Student: What are we starting from, and how does it sit?

Tutor: The target is a DUF2442 domain-containing protein from Pseudomonadota, and the binder is an 85-residue minibinder. Every structure and binding effect here is inferred by computation, not measured.

Target sequence: MSHAIINIISVEKMEDYRLHFTFNDNKQQTIDFKAFLTNTRHPDIRRYLDPEKFAEYRIEYGELIWGDYELCFPIIDLYRNQLDHNVTQEAAA

Starting design: MKEWQKEAEELAKFLLKVLEDIRNNVTKLDKKVERVIKIAERYLRSILDILEDDDSSDDFRPDIIWFLRVAFYSLDYVLNYIRNR

Folding the sequences together gives this model.
């Protein structure tokens, strides 16, 4: 296969709403989730602005999950550090 | 309802139907695939809930686009799994 499946190997909690990822191809990303969480209007997502709830992330089968799947991100968005709200806001500036 | 809202509603209903057909017609889905289907269905139903409130649904356009993006990636994952097993 010419493309390997991308999985998260490790996540390290940084300050505020930042997480540091290492992927199975050894690429690293530090992603700030604050803009995404503050720009989302849906209450099931906004609850993760609570720092204690945000800290309760986990990795399942190489993917980042919160709660009972209330907040999930496509792995490609994490890999590229392209959360939709951040990209849309930056383009409008 | 604006045109983009009608399109989002139609797409969400269509994708929910596709996911229901997969659940009903494909046996022995592993646990990760069932989880991915559950995620997609959760986000698609959230779109429909938002669109039922015409007064505020335009404010949720970025949320709806994000929910559709997650659902689409989830469905793509499920379909590739089924074809490759």

The binder's second helix lies along the target's Glu60, Tyr61, Tyr69, Glu70 and Cys72. Its third helix meets the target's Thr40 to His42 loop, a largely nonpolar patch around Phe36, Phe73 and Pro74, and the acidic Asp77 and Asp84. Each variant is compared with the template, meaning the best design so far.

Student: What does R35Y do, in the second helix?

Tutor: Predicted binding is about the same, so the template stays. The binder's Arg35 forms a salt bridge with the target's Glu60 and rests on Tyr69. Tyrosine gives up the charge pair but lies against both residues and Ile65, apparently an even trade.

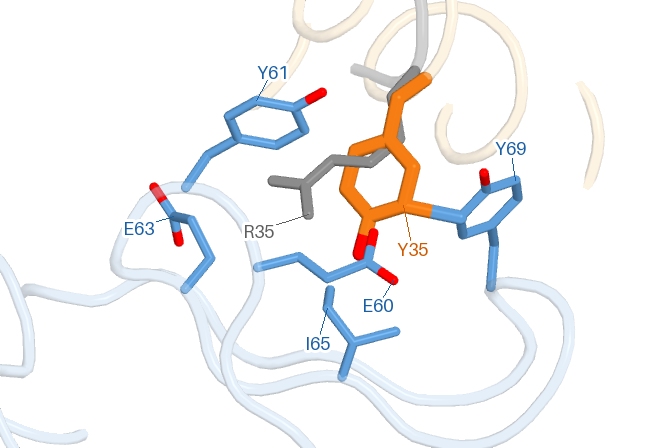
R35Y is shown near the target's Glu60, Ile65 and Tyr69, with the old side chain gray, the new one orange and target residues blue. These views use one predicted model apiece and draw its polar contacts as dashes; the text follows the consensus of the predictions, so the two can differ.

Student: And R35M?

Tutor: This variant is predicted to bind far more tightly and becomes the template. Methionine also gives up the salt bridge, but nestles against the target's Glu60, Tyr61, Glu63 and Tyr69. The binder's Lys31, Lys32 and Arg42 gain contacts too. A flexible, uncharged chain may fit here better than arginine or a rigid ring.

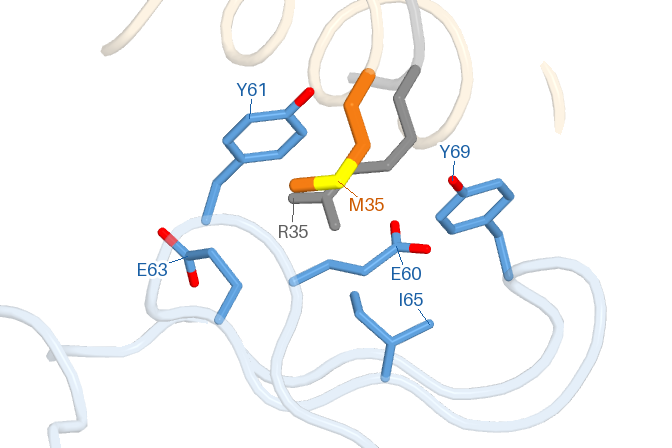
R35M is shown among the target's Glu60, Tyr61, Glu63 and Tyr69.

Student: What about I39V, a turn along?

Tutor: The model sees no real change, and isoleucine stays. Valine is one carbon smaller but still touches the target's Tyr69 and Cys72.

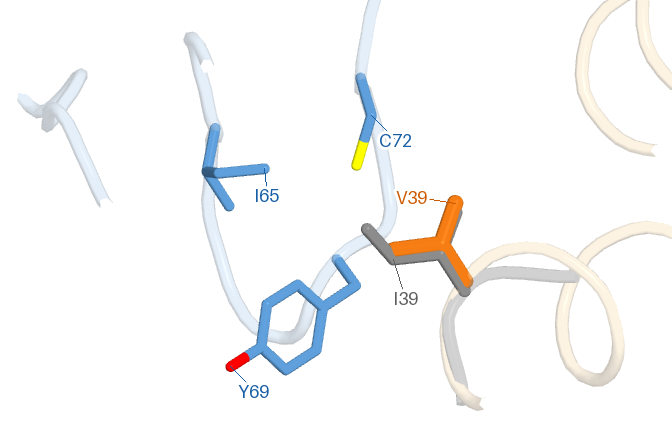
I39V is shown beside the target's Ile65, Tyr69 and Cys72.

Student: How does W66H fare, in the third helix?

Tutor: It is more likely to bind, by the model, and is carried forward. In the template, tryptophan leans on the target's Phe36, Leu71 and Phe73. Histidine keeps both phenylalanines and adds hydrogen bonds to Asp84 and the Cys72 backbone. The site seems to suit a ring that can also satisfy polar neighbours.

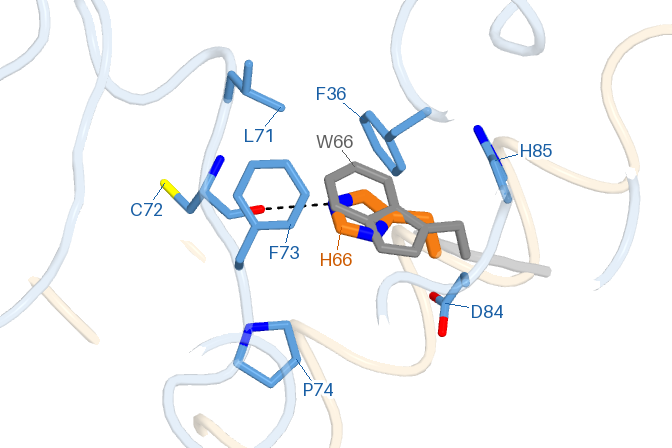
W66H is shown with the target's Phe36, Cys72, Phe73 and Asp84.

Student: What happens with H66T?

Tutor: Threonine is predicted to bind more weakly, so histidine remains. Only the contact with the target's Phe36 survives, while Phe73 and both hydrogen bonds are lost. Threonine is polar, but probably too short to span the site.

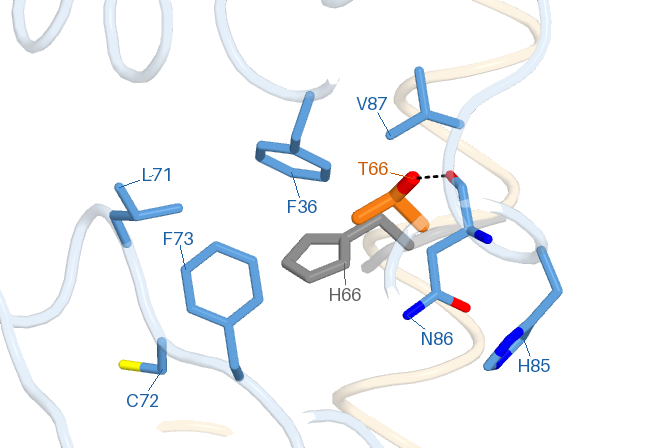
H66T is shown near the target's Phe36, Cys72 and Phe73.

Student: What about D59T, R69Y and Y73H together?

Tutor: The variant is far less likely to bind, by the model, and is dropped. The binder's Arg69 loses its salt bridges to the target's Asp77 and Asp84, though tyrosine hydrogen-bonds to Asp77 and touches Pro74 and His85. His73 keeps the target's Pro74 but misses Ile76, while Thr59 settles against its Arg41. The lost charge pairs are a plausible cause, but no edit is isolated.

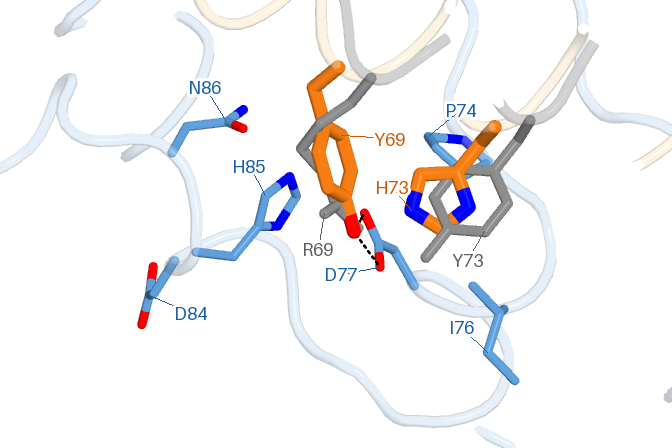
R69Y and Y73H are shown with the target's Pro74, Ile76, Asp77 and Asp84.

Student: And K32E, M35K and R42N, all in the second helix?

Tutor: Together they are predicted to bind far more weakly, and none is kept. Glu32 still touches the target's Tyr61, but loses lysine's hydrogen bonds to Asn7 and the Tyr61 backbone, and its salt bridge to Glu63. Lys35 retains only the target's Tyr69. Asn42 has no lasting contact, whereas arginine pairs with the target's Asp44. All three positions lose contacts, so the blame cannot be divided.

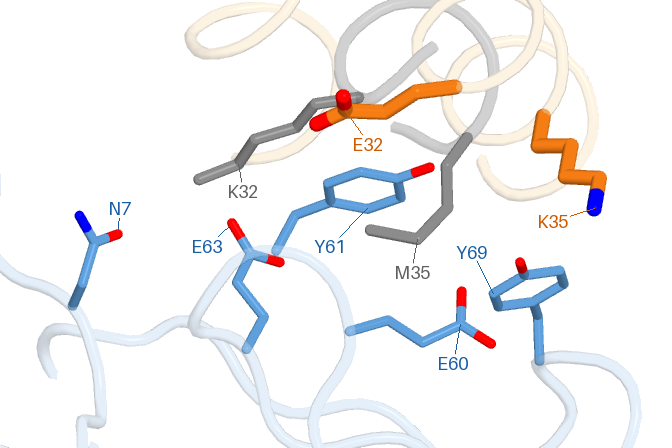
M35K and K32E are shown near the target's Asn7, Tyr61, Glu63 and Tyr69.

Student: What does R42K do alone?

Tutor: It leaves predicted binding roughly level, and arginine stays. Lysine loses the salt bridge to the target's Asp44 but still lies along Tyr69 and Glu70. That bridge looks dispensable, at least while a long, positive side chain remains.

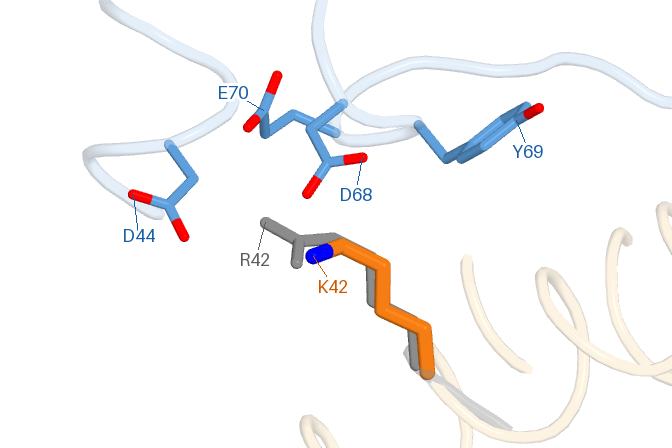
R42K is shown with the target's Asp44, Tyr69 and Glu70.

Student: How about Y43Q, P62G and N80D?

Tutor: This combination is predicted to bind more tightly, and all three edits enter the template. The binder's Tyr43 hydrogen-bonds to the target's backbone at Glu70 and Cys72, whereas glutamine bonds to it at Tyr69. Binder residue 62 only grazes the target's His85 either way, and residue 80 stays out of steady contact. Elsewhere, the binder's Asp63 gains a hydrogen bond to His85 and its Val70 reaches Cys72. The helices may settle differently, but no single edit can take the credit.

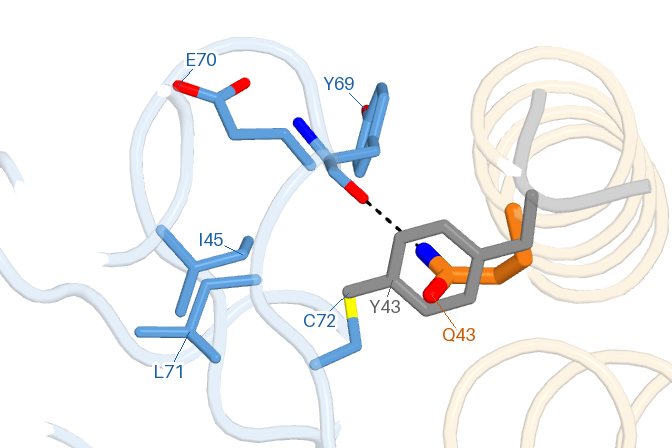
Y43Q is shown beside the target's Tyr69, Glu70 and Cys72.

Student: What does D55K do, in the loop between those helices?

Tutor: Predicted binding hardly moves, and the edit is not kept. Neither side chain has a steady hold on the target, which may be why reversing the charge goes unnoticed.

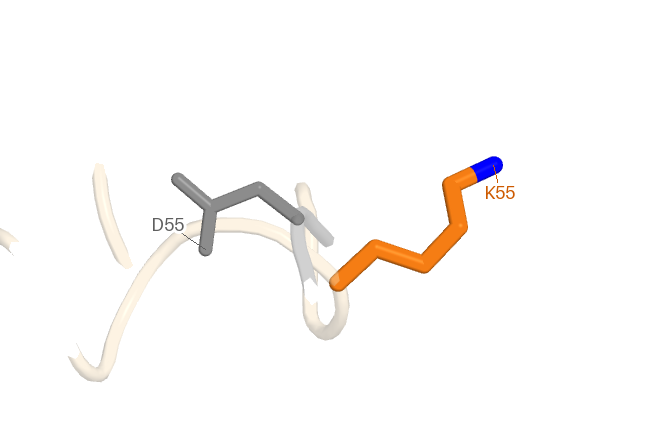
D55K is shown with no target residue close enough to draw.

Student: And K31M?

Tutor: The model rates it about as likely to bind, so lysine stays. Both side chains rest on the target's Tyr61, suggesting that this contact needs no charge.

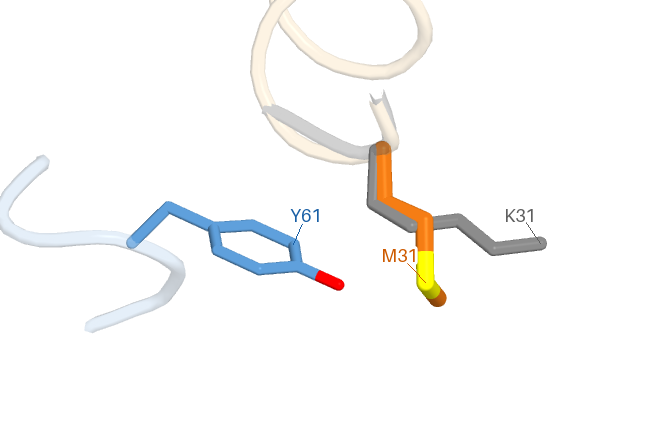
K31M is shown next to the target's Tyr61.

Student: What if H66W goes into the current template?

Tutor: That variant is less likely to bind, by the model, and is set aside. Tryptophan covers the target's Phe36, Phe73 and Pro74 but lacks histidine's hydrogen bonds to Cys72 and Asp84. The binder's Asp63, Arg69 and Val70 each lose a contact as well. This agrees with the earlier swap: bulk does not seem to replace those polar links.

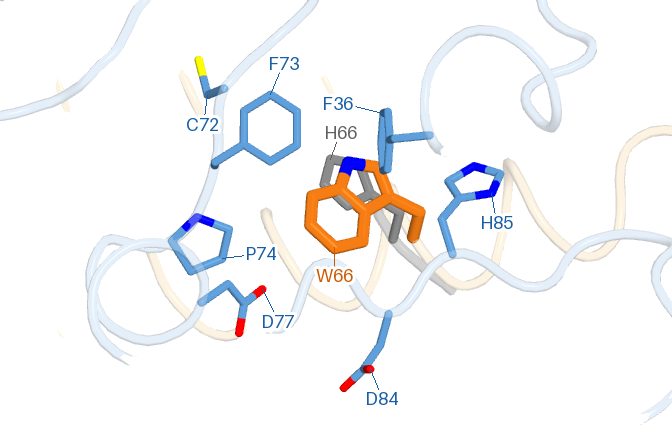
H66W is shown with the target's Phe36, Cys72, Phe73, Pro74 and Asp84.

Student: What about I50N, D63S and Y73V?

Tutor: They are predicted to bind more weakly as a group, and the template stands. The binder's Asp63 sits against the target's Thr40 and Arg41, hydrogen-bonding to His85 and the backbone of Arg41 and His42. Serine merely touches His42. Val73 loses the target's Ile76, while Asn50 keeps its His42 and adds Pro43. Losing the aspartate's network could matter, though the other edits may contribute.

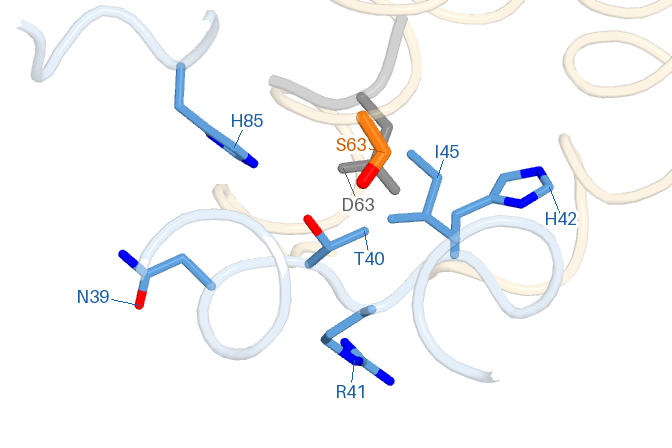
D63S is shown near the target's Thr40, Arg41, His42 and His85.

Student: How does S46T do?

Tutor: It comes out about even in predicted binding, and serine stays. Threonine's extra methyl group turns a glancing contact with the target's His42 into a fuller one. The binder's Arg42 gains salt bridges while its Asp63, Phe67 and Arg69 lose contacts, so the changes may cancel.

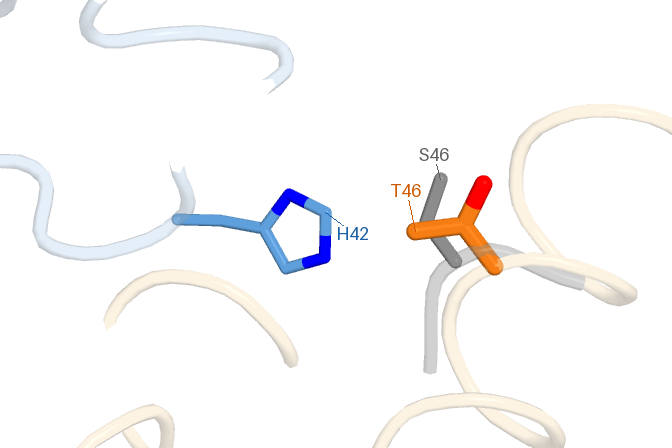
S46T is shown beside the target's His42.

Student: And K38A, I39Y and D63S?

Tutor: By the model, this variant is less likely to bind, so it is dropped. Ala38 still touches the target's Tyr69, and Tyr39 keeps isoleucine's partners while adding a hydrogen bond to Glu63. Ser63 holds only a hydrogen bond to the target's His42 backbone, and the binder's His66 and Arg69 let go of Asp84. Both variants containing D63S fare worse, which casts suspicion on it without isolating it.

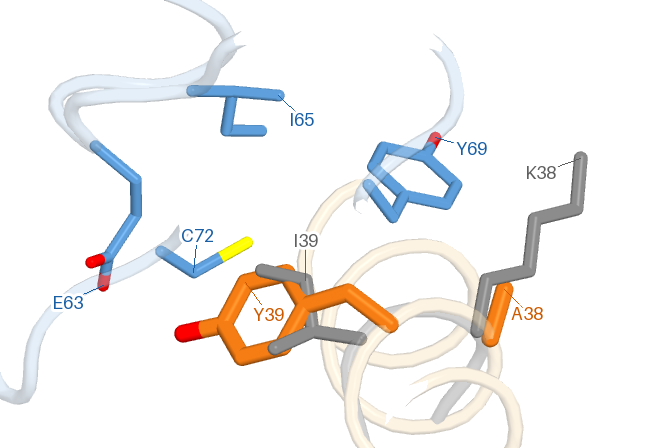
I39Y and K38A are shown with the target's Glu63, Ile65, Tyr69 and Cys72.

Student: What does K31Q do?

Tutor: Predicted binding is essentially unchanged, and lysine remains. Glutamine keeps the contact with the target's Tyr61 and adds a hydrogen bond to it, perhaps one that water would satisfy just as well.

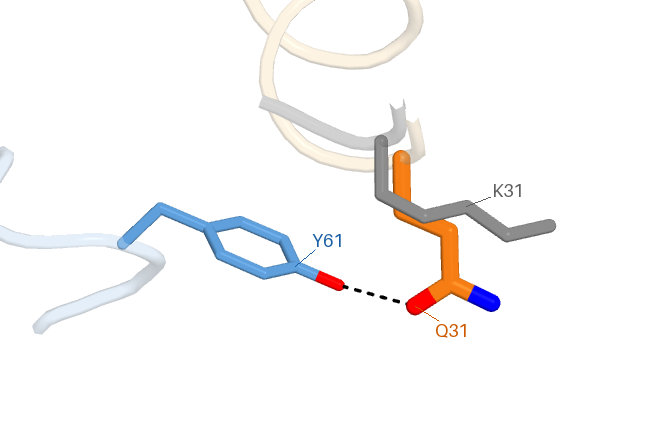
K31Q is shown next to the target's Tyr61.

Student: And D59W, in the loop?

Tutor: The model finds it neither more nor less likely to bind, so it is not adopted. Aspartate only brushes the target's Arg41, while tryptophan lies against it and adds a hydrogen bond involving the backbone. The binder's Asp63 loses its bond to the target's His85, which may offset the gain.

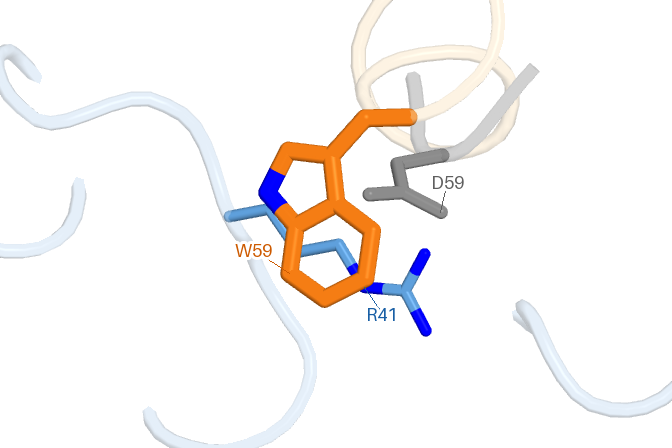
D59W is shown beside the target's Arg41.

Student: Which design is best overall?

Tutor: The one carrying R35M, Y43Q, P62G, W66H and N80D. It is predicted to bind far more tightly than the start, with a confidently modelled interface.

Final design: MKEWQKEAEELAKFLLKVLEDIRNNVTKLDKKVEMVIKIAERQLRSILDILEDDDSSDDFRGDIIHFLRVAFYSLDYVLDYIRNR

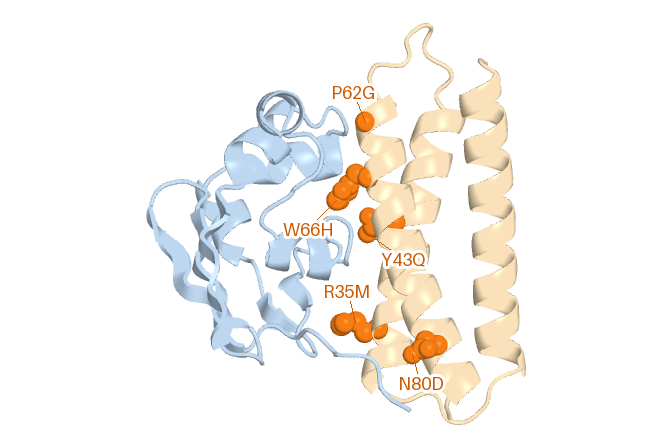
The final complex is shown with the target pale blue, the binder pale orange and the side chains that differ from the start as orange spheres.

Student: So what does this target want from a binder?

Tutor: Most clearly, the predictions favor methionine at binder position 35, fitted between the target's Tyr61, Tyr69 and nearby glutamates, and histidine at 66, touching Phe36 and Phe73 while hydrogen-bonding to Cys72 and Asp84. A branched nonpolar residue suffices at 39, and either arginine or lysine serves at 42.

Combined edits give less certain support for keeping the binder's Lys32 by the target's Tyr61, Asp63 against the Arg41 and His42 backbone, Arg69 between Asp77 and Asp84, and Tyr73 over Pro74 and Ile76. Gln43, Gly62 and Asp80 are favored only as a set. Binder positions 31, 46, 55 and 59 tolerate the edits tried but show no predicted gain.

The predictions argue against tryptophan or threonine at 66, and against combinations that strip the charged anchors from either helix.